Q: How can a nanobody grip a site made largely of β-strands, where nonpolar side chains lie among charged groups and backbone that water already solvates? The target is a bacterial EfeO-type cupredoxin-like domain-containing protein.

Target sequence: MLGSDGDGTGSGETVHLNIPANASDRLAKGRDVPQIPDRITGTVGDTLLIRNRDRSTQVVAGYPISPGQTLRIPLNRAGNYETTCTAHADDSIEMVISE

Starting nanobody: QVQLVESGGGLVQAGGSLRLSCAASGRTSRLAAMGWFRQAPGKEREFVAAITLFPGDTYYADSVKGRFTISRDNAKNTVYLQMNSLKPEDTAVYYCAARRYLTGSLSDEDYYDYWGQGTQVTVSS

The two are predicted to dock like this:
Amino acid sequence: MLGSDGDGTGSGETVHLNIPANASDRLAKGRDVPQIPDRITGTVGDTLLIRNRDRSTQVVAGYPISPGQTLRIPLNRAGNYETTCTAHADDSIEMVISE
Amino acid sequence: QVQLVESGGGLVQAGGSLRLSCAASGRTSRLAAMGWFRQAPGKEREFVAAITLFPGDTYYADSVKGRFTISRDNAKNTVYLQMNSLKPEDTAVYYCAARRYLTGSLSDEDYYDYWGQGTQVTVSS
């Protein structure tokens, strides 16, 4: 068994979700925002870092994120989730978190 | 519009167990958390438990920690409350609730947008 010290779980990977500056402009025109994936994958111990570079507030996972702000969500539980993402045309994003 | 339907309530002897279910239907894509509140006769409604739909964090009232477990079936938009080691003071109408935002306390009923009709749980001594 790999021990918790030295196996990298304490330093986990950062999973990025970057909302581009033109996201709200594209959505207002009925277009997708292709830089934002429909599904984020990660592993327990990772941190999801959401950066909103758009000029409008975007809601991800129930959290409003103001222009220029960053939100960090520790990924502590494995599972397959569907949650809010206003930067997607259908207002949702899938999160797949493995053990 | 989101509809919440509770099931699983009933009569149980002290020390027993029950499992409540809450099925969400309608426009569920905007939900961020679901939870359970309860109201005993003559008392204010109080928080029991909540779960965020992502990342799946759970929250409990002190009075139920270690005895109740909230869980969710992500594929079914269904939340469960497993109630173990039940006591007469757990007797109440249990309400499922859902909210669109995680701003504010998960224990504050004012942040919940949708409510079920409630299911009665009665624990006899």

A: It has to bury nonpolar surface while replacing the hydrogen bonds lost with the water. All structures and outcomes here are computed predictions, untested by experiment. Numbering is sequential along each chain, not an antibody scheme. Mutations are always in the binder, and each mutant is compared with the working design, initially the starting nanobody.

Q: Would the binder bind better or worse after F54T+G56L?

A: Far worse, by prediction. In CDR2, Phe54 nestles among the target's Leu48, Ala61, Ile73, Leu75, Tyr81, Thr83 and Met95, while Gly56 grazes target Arg77 and Tyr81. The mutant has no reliable pose. Threonine probably cannot fill that hydrophobic patch, though Leu56 may share the blame.

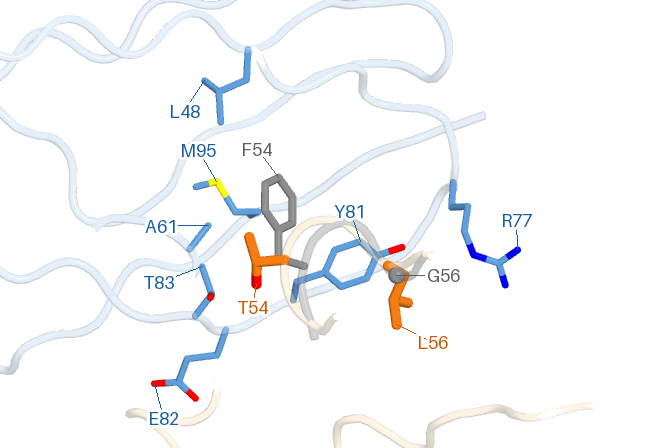
F54T+G56L on the working design's pose, with old side chains gray, new ones orange, and target residues including Leu48, Tyr81 and Met95 blue. Each close-up shows one of several predicted models, with close polar atoms joined by dashes; the text follows the consensus of the predictions, so the two can differ.

Q: Briefly: R30H+F54W and binding?

A: Predicted binding falls sharply, and the placement becomes uncertain. Arg30 in CDR1 has a salt bridge to target Asp91, which shorter, mostly neutral histidine is unlikely to keep. Tryptophan may also be too bulky for Phe54's place.

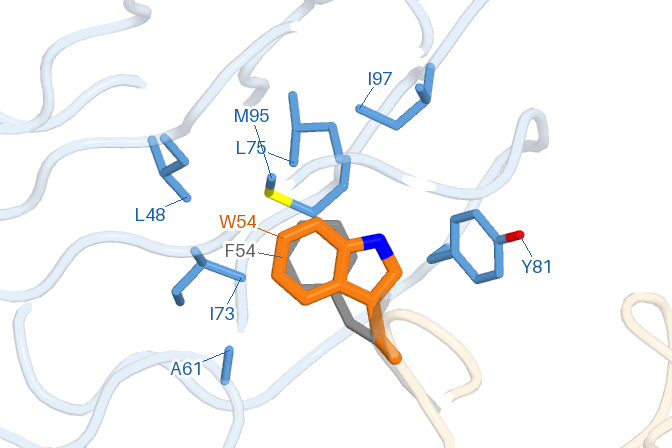
F54W beside target Leu48, Ile73, Leu75 and Tyr81.

Q: Does binding survive L31N+Y101Q intact?

A: No, it is expected to weaken, with no dependable pose. Leu31 only brushes target Thr84, while Tyr101 in CDR3 rests against target Val59. A polar amide plausibly covers valine less well than a ring.

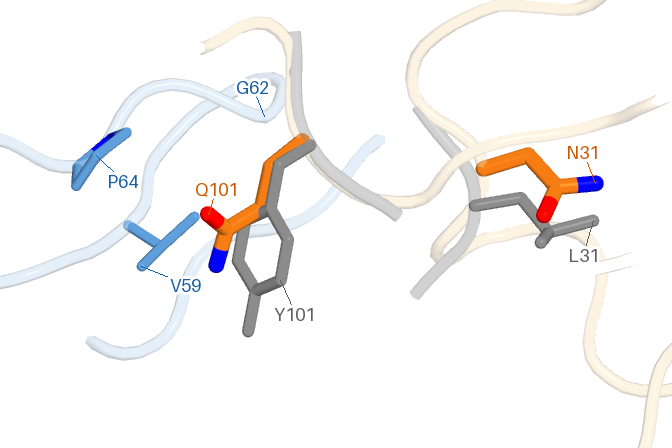
L31N+Y101Q with target Val59, Gly62 and Pro64.

Q: Better or worse after S29N+G56P?

A: Neither; predicted binding is similar. Pro56 settles against target Arg77 and Tyr81, but position 29 loses its backbone hydrogen bond to target Thr84. The binder's Phe54 also leaves target Ala61, and its Asn74 loses a hydrogen bond to target Asn80. Gains and losses may cancel.

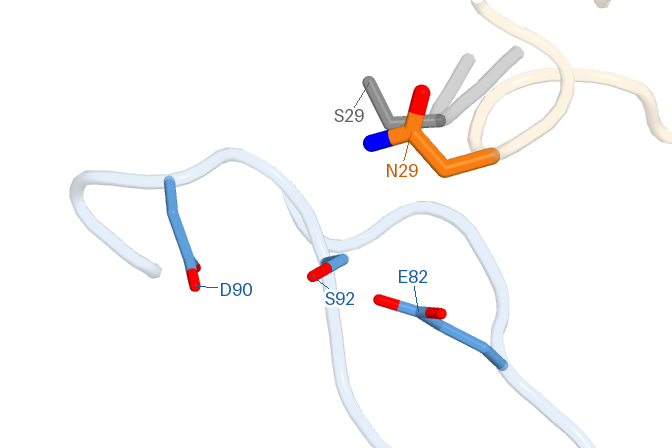
S29N near target Glu82, Asp90 and Ser92.

Q: What does S29N+Y101F do to binding?

A: Essentially nothing, in the model. Asn29 trades the bond to target Thr84 for one to the backbone of Asp90. Phe101 keeps target Val59 and reaches Pro64, suggesting the tyrosine hydroxyl is dispensable.

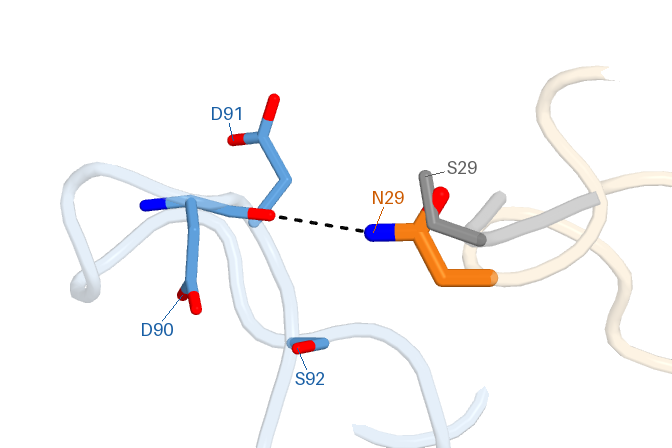
S29N near target Asp90, Asp91 and Ser92.

Q: Does binding survive A32P+P55Y?

A: No, it is predicted to weaken greatly, leaving no trustworthy pose. Ala32 skims target Gly62; Pro55 lies against target Ile73 and makes a backbone hydrogen bond to Tyr81. Proline might distort CDR1, or tyrosine might crowd the interface.

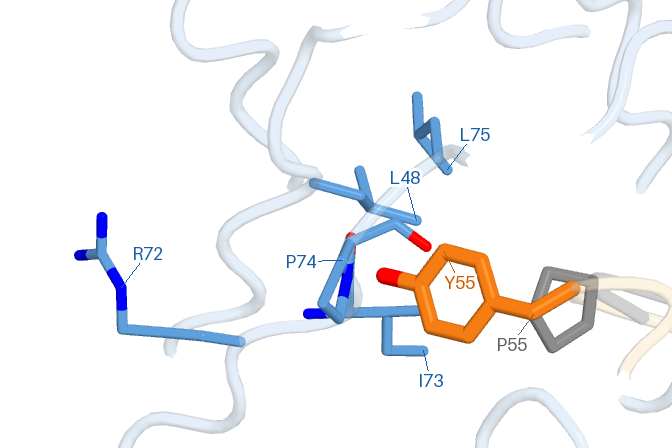
P55Y on the working design's pose, with target Ile73, Pro74 and Leu75.

Q: Would binding be better or worse with L31K+Y101F?

A: About the same, as computed. Lys31 finds no lasting partner, and Phe101 still covers target Val59. The binder's Arg30 loses its salt bridge to target Asp91, so that pairing may not be essential.

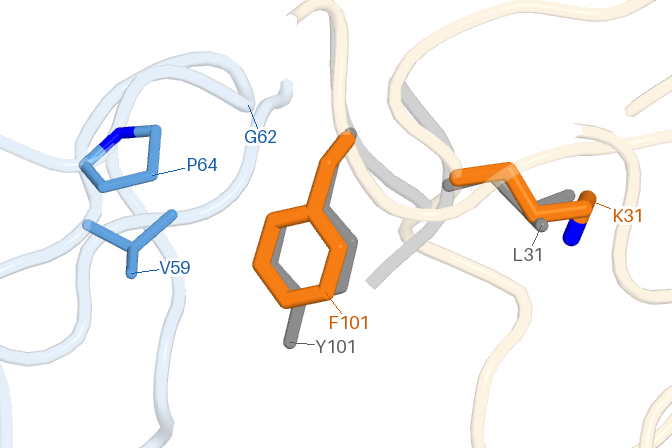
L31K+Y101F with target Val59, Gly62 and Pro64.

Q: Briefly: P55S+R100T?

A: It impairs modelled binding, and the pose is unresolved. Small, polar serine may replace Pro55 poorly against target Ile73. Arg100 hardly reaches target Gly62, but its replacement could matter too.

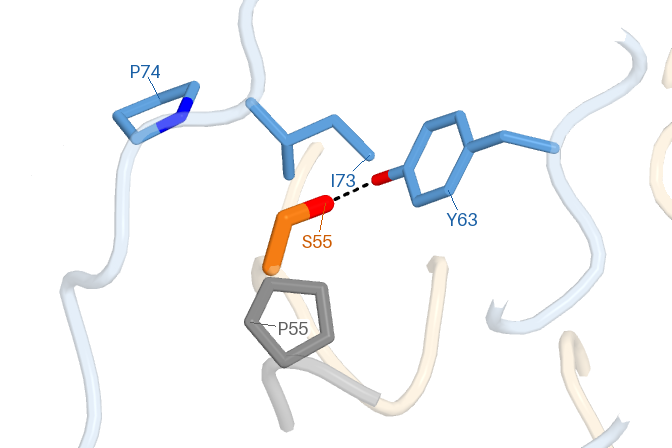
P55S beside target Tyr63, Ile73 and Pro74.

Q: Is binding intact after P55L+T103R?

A: No, the prediction is weaker. Leucine keeps position 55 nonpolar, while arginine brings bulk and charge where Thr103 lightly touches target Gly62 and Pro64. Without a credible pose, the contacts cannot say which is responsible.

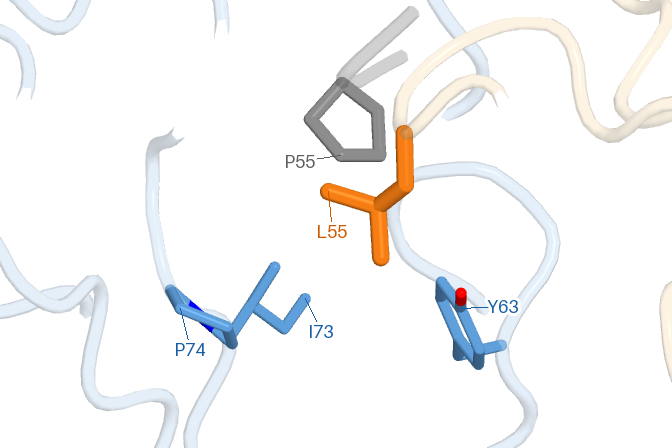
P55L beside target Tyr63, Ile73 and Pro74.

Q: Better or worse after L53K+P55V?

A: Far worse, in the prediction, with no settled placement. Leu53 has only glancing contact with target Tyr81, but both mutations flank the binder's Phe54. A new charge on one side or a β-branched residue on the other might unseat that ring.

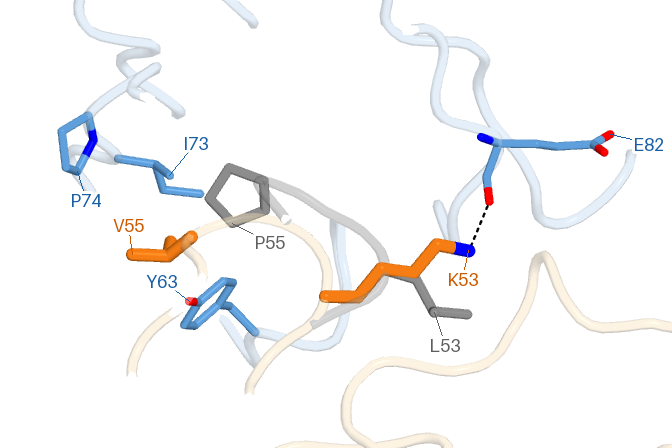
L53K+P55V with target Tyr63, Ile73, Pro74 and Glu82.

Q: How does P55G+Y101I affect binding?

A: It lowers predicted binding and leaves the pose in doubt. Glycine removes the side chain that meets target Ile73, and isoleucine replaces the ring on target Val59. Either could cost packing.

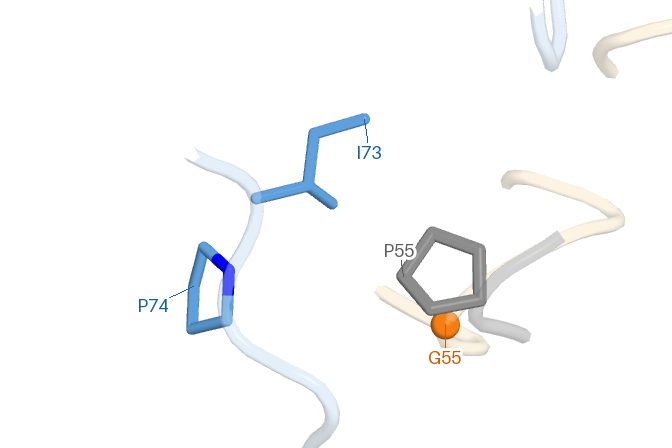
P55G beside target Ile73 and Pro74.

Q: Does binding survive S29F+T52I intact?

A: Yes, and it is predicted to improve, so this mutant replaces the starting nanobody as the working design. Where Ser29 offers a backbone hydrogen bond to target Thr84, Phe29 pairs backbone to backbone with it and lies against target Glu82, Asp91 and Ser92. The ring may shelter that pairing from water. Position 52, previously without a steady partner, now grazes target Tyr63. Meanwhile Arg30 loses its bond to target Thr84, and Phe54 its contacts with target Ala61 and Thr83. Neither mutation can be credited alone.

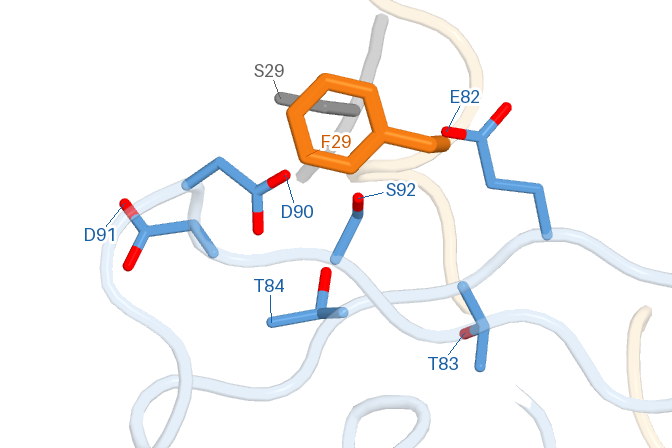
S29F with target Glu82, Thr84, Asp91 and Ser92.

Q: Would it bind better or worse after P55L+Y101F?

A: Far better, by prediction, and both mutations join the working design. Position 55 shifts from target Ile73 to Leu75 and Tyr81, Phe54 regains target Ala61, and Phe101 stays on target Val59. Leucine plausibly extends the hydrophobic contact around Phe54, since earlier pairs containing Y101F change little. Yet P55L+T103R fares worse on the starting nanobody, so leucine's value may depend on the accompanying mutations.

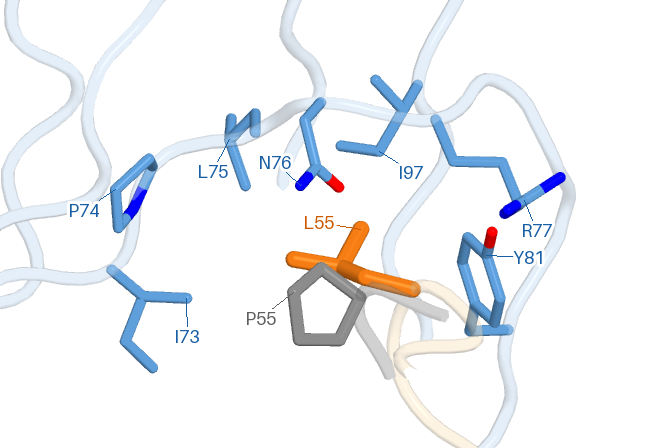
P55L with target Ile73, Leu75 and Tyr81.

Q: Briefly: G56D+T103L and binding?

A: The predicted loss is large. Asp56 gains packing and a salt bridge with target Arg77, which glycine only brushes, and Leu103 skims target Pro64 as threonine does. These contacts do not explain the loss; perhaps stripping water from aspartate costs more than the bridge returns.

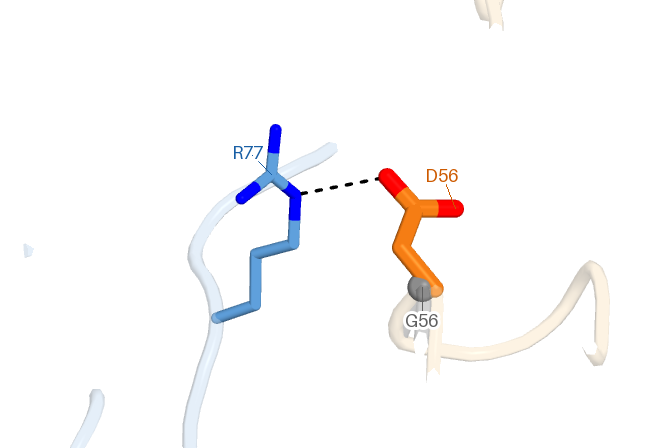
G56D beside target Arg77.

Q: Does binding survive L106G+Y111K?

A: Yes, intact in the model. Neither CDR3 position holds a steady target contact before or after, although the binder's Thr103 now leans on target Pro64. The working design stays as it is.

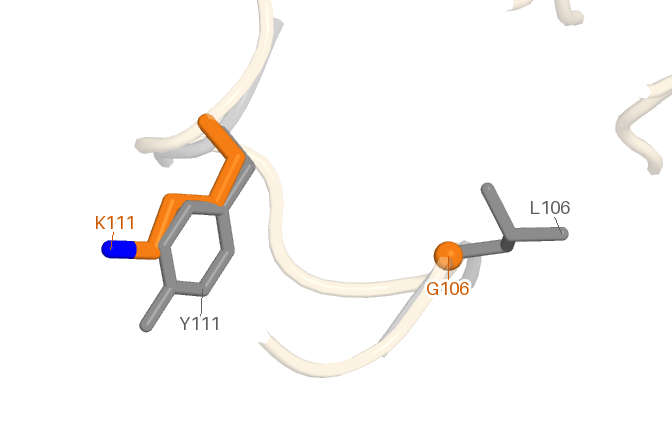
L106G+Y111K, with no target residue close enough to draw.

Q: Better or worse after F101Y+L102Y?

A: Far worse, as computed. Tyr101 still meets target Val59. Tyr102 keeps Leu102's backbone hydrogen bond to target Gly62 and its contact with Tyr63, but loses the packing against Gly62. Leucine may fit that stretch more snugly, though the restored hydroxyl at 101 could contribute.

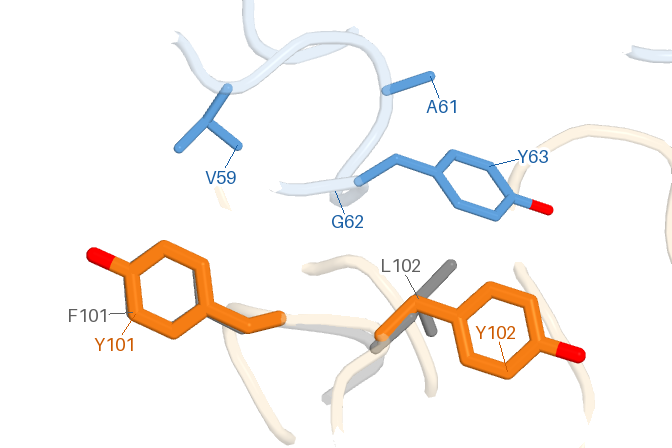
F101Y+L102Y with target Val59, Ala61, Gly62 and Tyr63.

Q: Which design is best overall?

A: The one carrying S29F+T52I+P55L+Y101F. It is predicted to bind far better than the start, with a confidently modelled interface.

Its sequence: QVQLVESGGGLVQAGGSLRLSCAASGRTFRLAAMGWFRQAPGKEREFVAAIILFLGDTYYADSVKGRFTISRDNAKNTVYLQMNSLKPEDTAVYYCAARRFLTGSLSDEDYYDYWGQGTQVTVSS

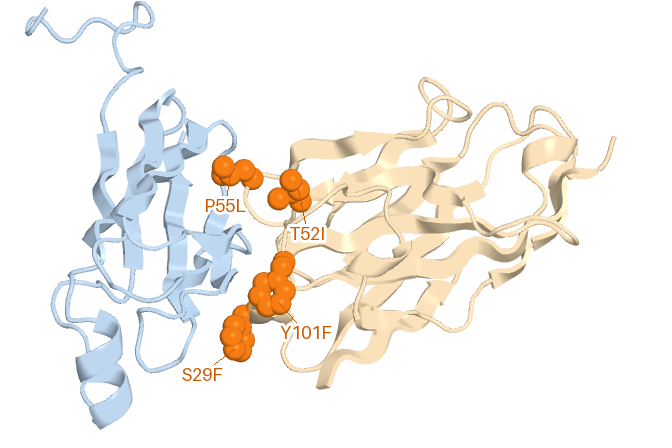
The final complex, target pale blue and binder pale orange, with side chains that differ from the start as orange spheres.

Q: What does this target want from a binder?

A: The predictions favor a hydrophobic CDR2, with Phe54 in the patch around target Leu48, Ile73 and Met95, and Leu55 alongside on target Leu75 and Tyr81. In CDR1 they favor an aromatic Phe29, backbone-bonded to target Thr84, with positively charged Arg30 by target Asp91. In CDR3 they favor the Phe101 ring on target Val59 and aliphatic Leu102 against target Gly62 and Tyr63, again with a backbone bond.

They disfavor mutants that shrink or enlarge Phe54, remove the ring at 101 or put tyrosine at 102, and an added salt bridge is no guarantee of a gain. Because the mutations come in pairs, each single-position preference remains an inference.